The target was the crossover junction endodeoxyribonuclease RuvC from Brucella, modelled with this sequence: MRNLPQRMILFLDVATRTGWCAGRPGETPEYGSKRLAPEEAPPVAIVAHSQIFIRELIETYRPNVIIAEKPVFAGAMRGKTNHKTTRLLQCLPWAMAATAYHEKVFDYREMDQASIRYFILGRKPTTGKAKEEIMRAMEALGFEPQDDNASDALAGWLFACGEIAPDVNPAHTTPLFSQRREATTGDLF

The starting design was a minibinder of 88 residues: RKRPPSPATLRVYLSKLVVRYRAHRLADRYEADGDGLELARILRAAAEDLTEAGDSLFPESDESEEAIEARRANTQAAVDVIDRILNA

All structures and binding effects described here were computed, and none was measured. The site combined a helical surface of the target, including Tyr118, Phe119, Leu141, Trp157 and Phe159, with loops around Thr28, Gly122 and Phe177. The binder met it mainly through helix 1, with further contacts from its N-terminal loop, Phe58 and helix 3. Each trial was compared with the parent sequence, meaning the highest-ranked design up to that point.

Trial 1 tested L10H, which ranked far lower than the start. Leu10, in binder helix 1, had rested against target Trp157, whereas the histidine variant could not be placed reliably on the target. A polar imidazole was probably a poor replacement for an aliphatic side chain beside this aromatic ring.

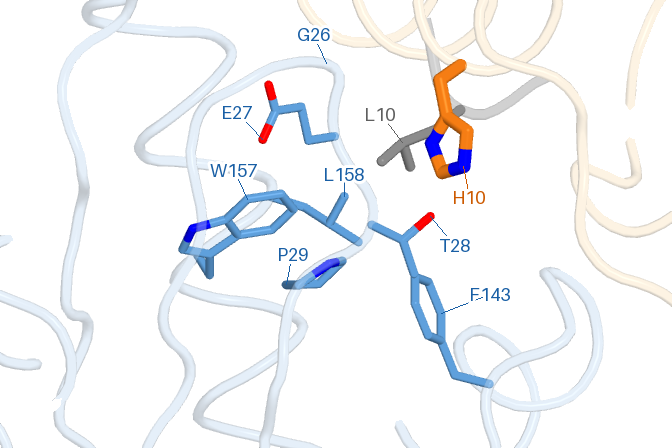
L10H laid onto the earlier pose near target Pro29, Phe143 and Trp157, with the old side chain in gray, the new one in orange and target residues in blue. Throughout, dashed lines are the polar contacts of just the one model drawn; the discussion ignores those that don't recur across predictions.

In trial 2, N87D was predicted to be harmless but brought no gain, so the parent sequence was retained. The pose shifted, yet neither asparagine nor aspartate at this helix 3 position made a lasting contact with the target, which may explain why the added charge mattered little.

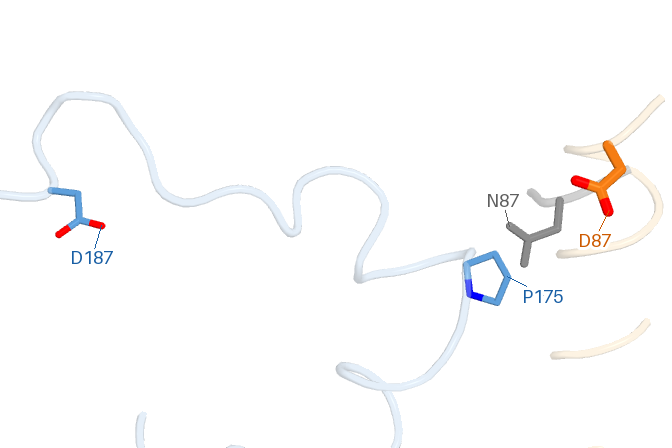
N87D, shown with target Pro175 and Asp187.

R1Y+R22I, in trial 3, was computed to be strongly unfavorable. Binder Arg1 had only grazed target Glu144, while Arg22 in helix 1 had lain against target Phe177. The variant gave no dependable pose, and the loss could not be assigned to either substitution alone.

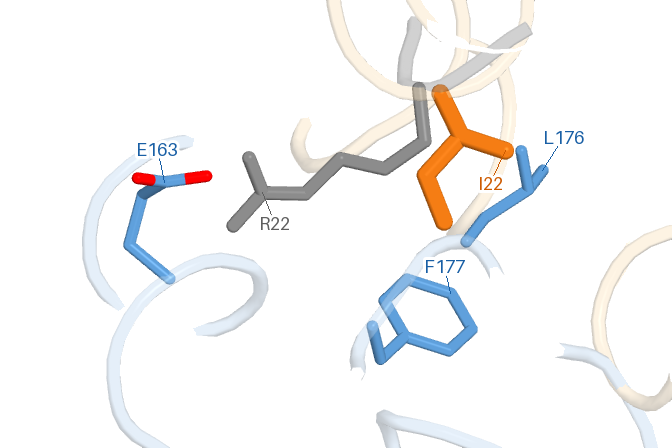
R22I laid onto the earlier pose beside target Glu163, Leu176 and Phe177.

With R20Y in trial 4, predicted affinity fell sharply. Binder Arg20 had hydrogen-bonded to the backbone of target Phe119 and Ile120 and leaned on Gly122. A guanidinium group on a flexible chain can donate to neighbouring carbonyls simultaneously, which a rigid tyrosine cannot readily do. This difference plausibly explained why no convincing complex was obtained.

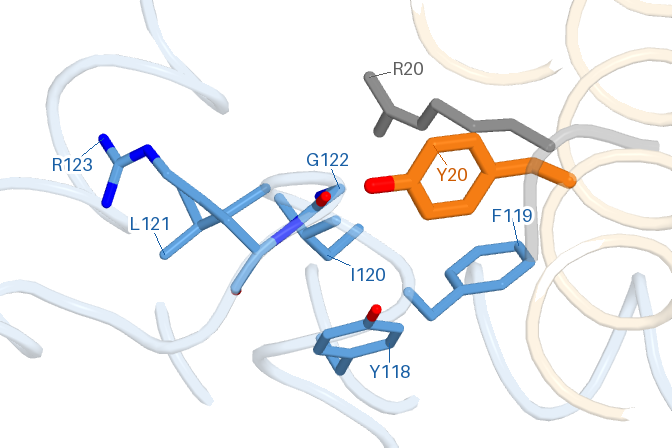
R20Y laid onto the earlier pose near target Phe119, Ile120 and Gly122.

Trial 5 introduced H24N, which ranked higher and was carried forward. His24 in binder helix 1 had both packed against and hydrogen-bonded to target Tyr118. Asn24 kept the packing but bonded to the backbone of target Gly122 instead. As the pose shifted, binder Arg25 settled against Tyr118, binder Asp28 formed a hydrogen bond to it, and binder Leu39 reached target Phe189. The smaller amide may have suited the loop backbone while letting nearby residues engage the tyrosine.

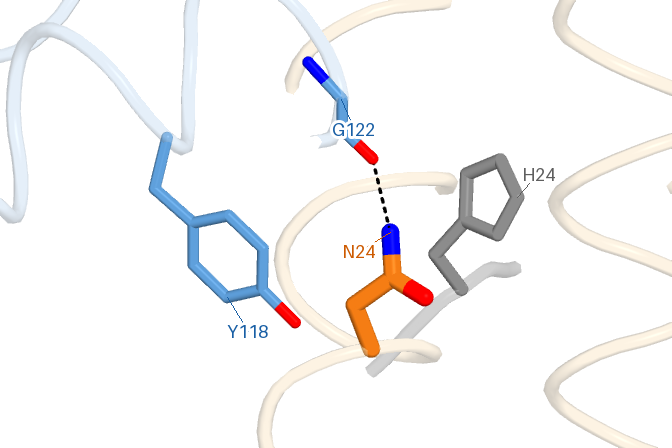
H24N, shown with target Tyr118 and Gly122.

In trial 6, R3K+N74E was favored by the calculation, and both substitutions entered the parent sequence. Binder Lys3 brushed target Gly142 as the arginine had, and position 74 in helix 3 had no stable target contact before or after. In the altered pose, binder Val12 and Arg72 met target Phe177, while binder Leu39 left Phe189. These indirect changes did not reveal which substitution helped, or why.

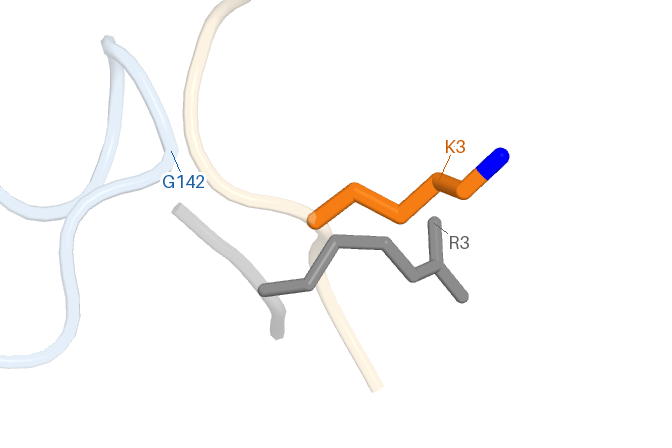
R3K, shown with target Gly142.

S6R was predicted to be harmful in trial 7. Serine and arginine alike made only glancing contact with target Thr28 from the binder's N-terminal loop, so the cause appeared to lie in the shifted pose. Binder Val18 and Arg22 gained packing around target Phe177 as Val12 lost it, and target Tyr118 lost its packing with binder Asp28 and a hydrogen bond from binder Arg44.

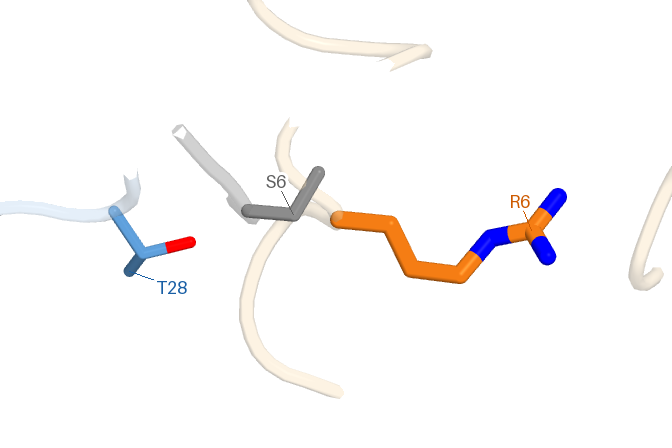
S6R near target Thr28, with the old binder laid onto the new pose.

Trial 8 tested L10N, and predicted affinity fell steeply. In the parent sequence, binder Leu10 lay against both Phe143 and Trp157 of the target, but the variant had no reliable placement. Asparagine is branched much like leucine, so the result suggested that this patch required a nonpolar surface as well as a suitable shape.

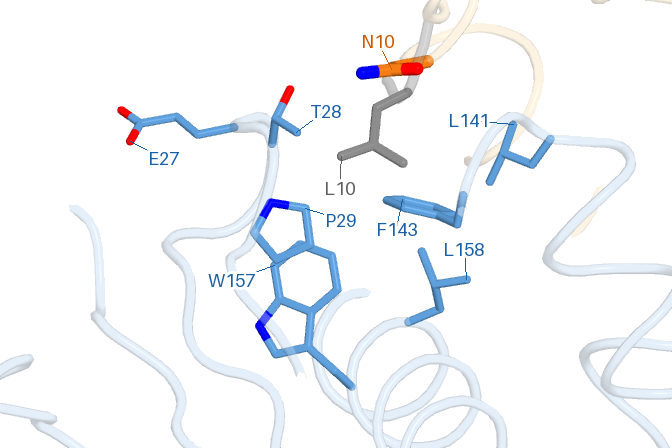
L10N laid onto the earlier pose near target Pro29, Phe143 and Trp157.

L17R, in trial 9, ranked lower. Binder Arg17 preserved the leucine's packing against target Phe119 and added a hydrogen bond to the Ile120 backbone, while binder Leu14 gained target Leu158. However, the pose moved, separating binder Leu10 from target Trp157 and binder Arg11 from target Gly26. The new hydrogen bond apparently did not repay these losses near the start of helix 1.

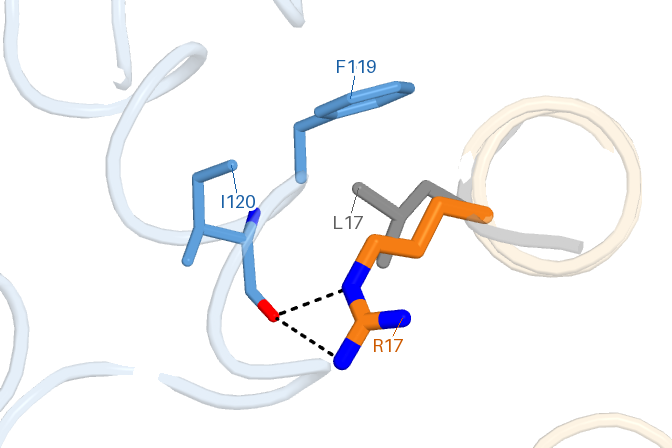
L17R, shown with target Phe119 and Ile120.

In trial 10, L10Y+Q76M was strongly disfavored by the calculation. Binder Leu10 had contacted target Phe143 and Trp157, and Gln76 in helix 3 had rested on target Pro175 and hydrogen-bonded to the Leu176 backbone. No trustworthy pose remained. Tyrosine may have been too bulky or polar, and methionine lacks glutamine's hydrogen-bonding amide, but the two effects could not be separated.

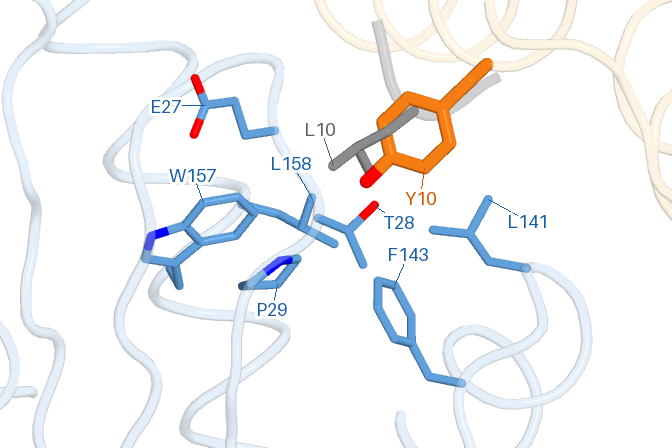
L10Y laid onto the earlier pose near target Leu141, Phe143 and Trp157.

Trial 11 examined Y21M, which was predicted to be very harmful. Tyr21 in binder helix 1 had sat among target Tyr118, Phe119 and Phe159, and with methionine the binder's position became uncertain. Hydrophobicity alone seemed insufficient here, perhaps because a narrow, flexible chain could not replace a broad ring within an aromatic cluster.

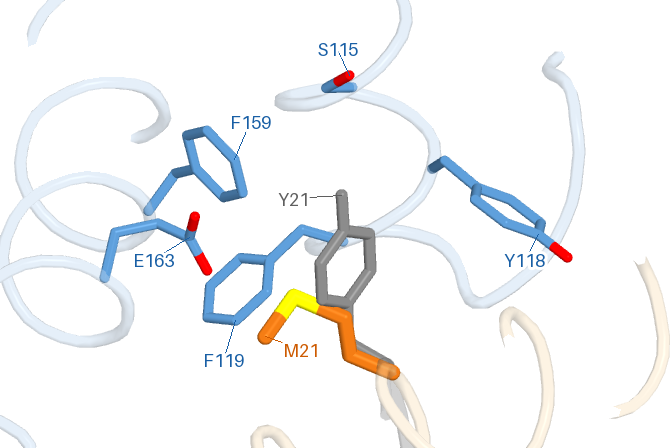
Y21M laid onto the earlier pose among target Tyr118, Phe119 and Phe159.

With S15R in trial 12, predicted affinity rose, and the variant became the parent sequence. Binder Ser15 had hydrogen-bonded to the backbone of target Val168, whereas Arg15 lay against target Asn169. The accompanying shift brought binder Leu17 onto target Ile120 and withdrew binder Val12 and Arg72 from Phe177. The longer side chain may have reseated helix 1, trading peripheral contacts for more central packing.

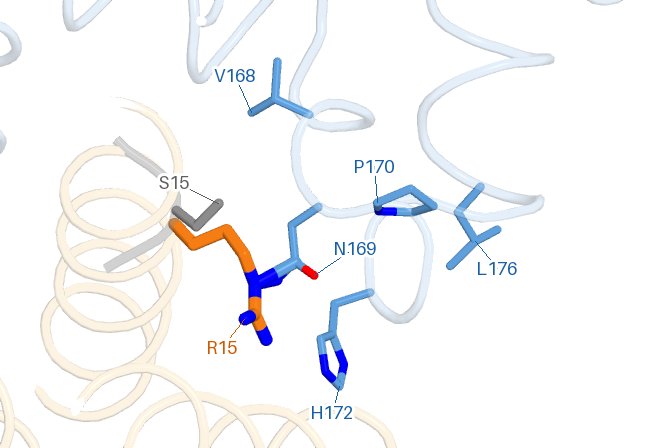
S15R, shown with target Val168, Asn169 and Pro170.

L10E ranked far lower in trial 13. The leucine had again packed against target Trp157, and the glutamate variant yielded no credible complex. Burying a carboxylate there would be expected to carry a large desolvation cost, consistent with the other polar replacements at binder position 10.

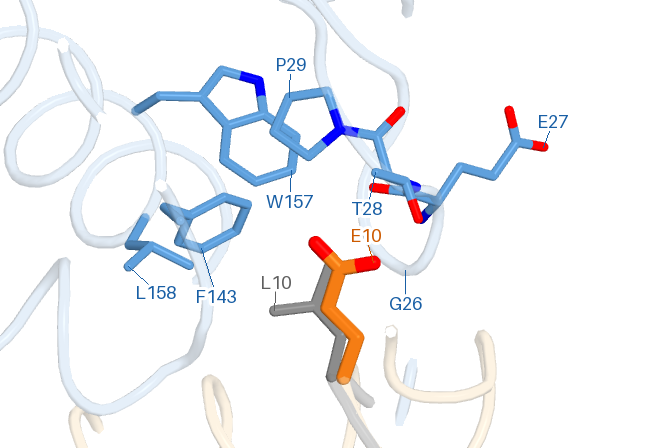
L10E laid onto the earlier pose near target Glu27, Phe143 and Trp157.

Trial 14 combined Y13S+D28W, a pair computed to be unfavorable. Binder Ser13 scarcely reached target Leu141, against which the tyrosine had packed, and binder Trp28 stayed on target Tyr118 without the aspartate's hydrogen bond. In the new pose, binder Asn24 also lost its bond to target Gly122, although binder Leu10 gained target Phe143 and binder Val12 gained Leu176 and Phe177. Either substitution, or both, could have been responsible.

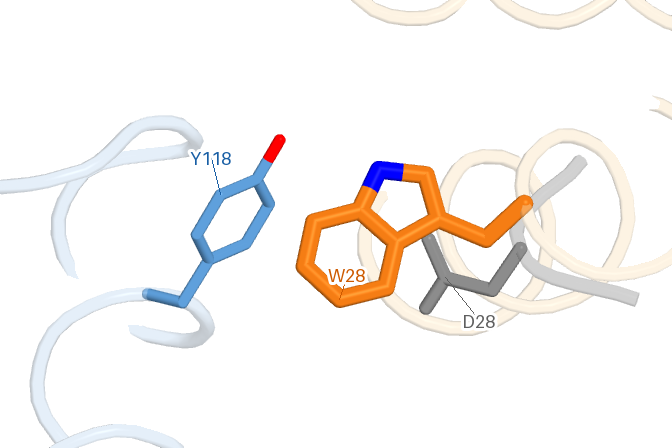
D28W beside target Tyr118, with the old binder laid onto the new pose.

In trial 15, A78L was predicted to be helpful and was retained. Neither residue at this helix 3 position touched the target consistently, so the contacts did not explain the gain. Improved packing within the binder was one untested possibility.

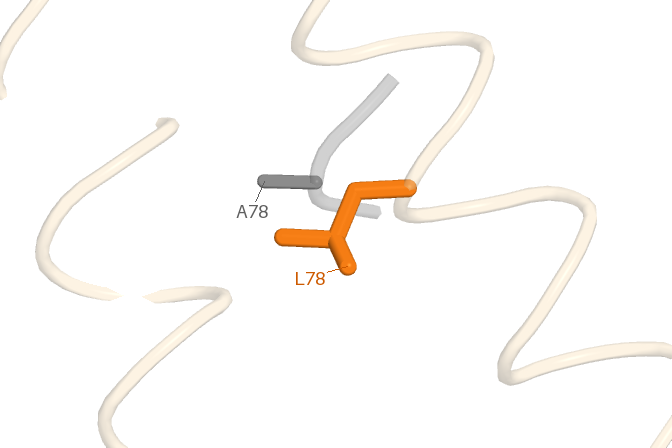
A78L, with no target residue close enough to be drawn.

The best design overall carried R3K+S15R+H24N+N74E+A78L. It ranked far higher than the start, its interface was predicted with confidence, and its sequence was: RKKPPSPATLRVYLRKLVVRYRANRLADRYEADGDGLELARILRAAAEDLTEAGDSLFPESDESEEAIEARRAETQALVDVIDRILNA

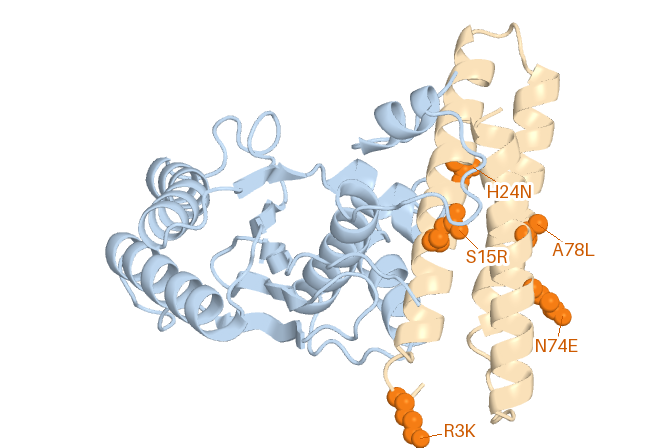
The final complex, with the target in pale blue, the binder in pale orange and side chains that differ from the start as orange spheres.

Taken together, the predictions favored a binder whose helix 1 presented a hydrophobic face to RuvC. Leucine at binder position 10 suited target Trp157, and an aromatic ring at position 21 suited target Tyr118, Phe119 and Phe159. Between them, binder Tyr13 covered target Leu141, Leu14 met target Cys161, and Leu17 and Val18 lay against target Phe119. Hydrogen bonds bordered this face. At one end, binder Pro5 and Arg11 engaged target Thr28 and Gly26. At the other, arginine at binder position 20 and a small amide at 24 bonded to the target backbone, while binder Asp28 and Arg44 bonded to Tyr118.

The calculation also preferred arginine at binder position 15, leucine at 78, and Lys3 paired with Glu74, for less evident reasons. It disfavored polar or charged residues at position 10, arginine at 6 or 17, tyrosine at 20 and methionine at 21. An added contact was no guarantee of higher predicted affinity, particularly when the accompanying shift cost interactions with target Trp157 or Tyr118.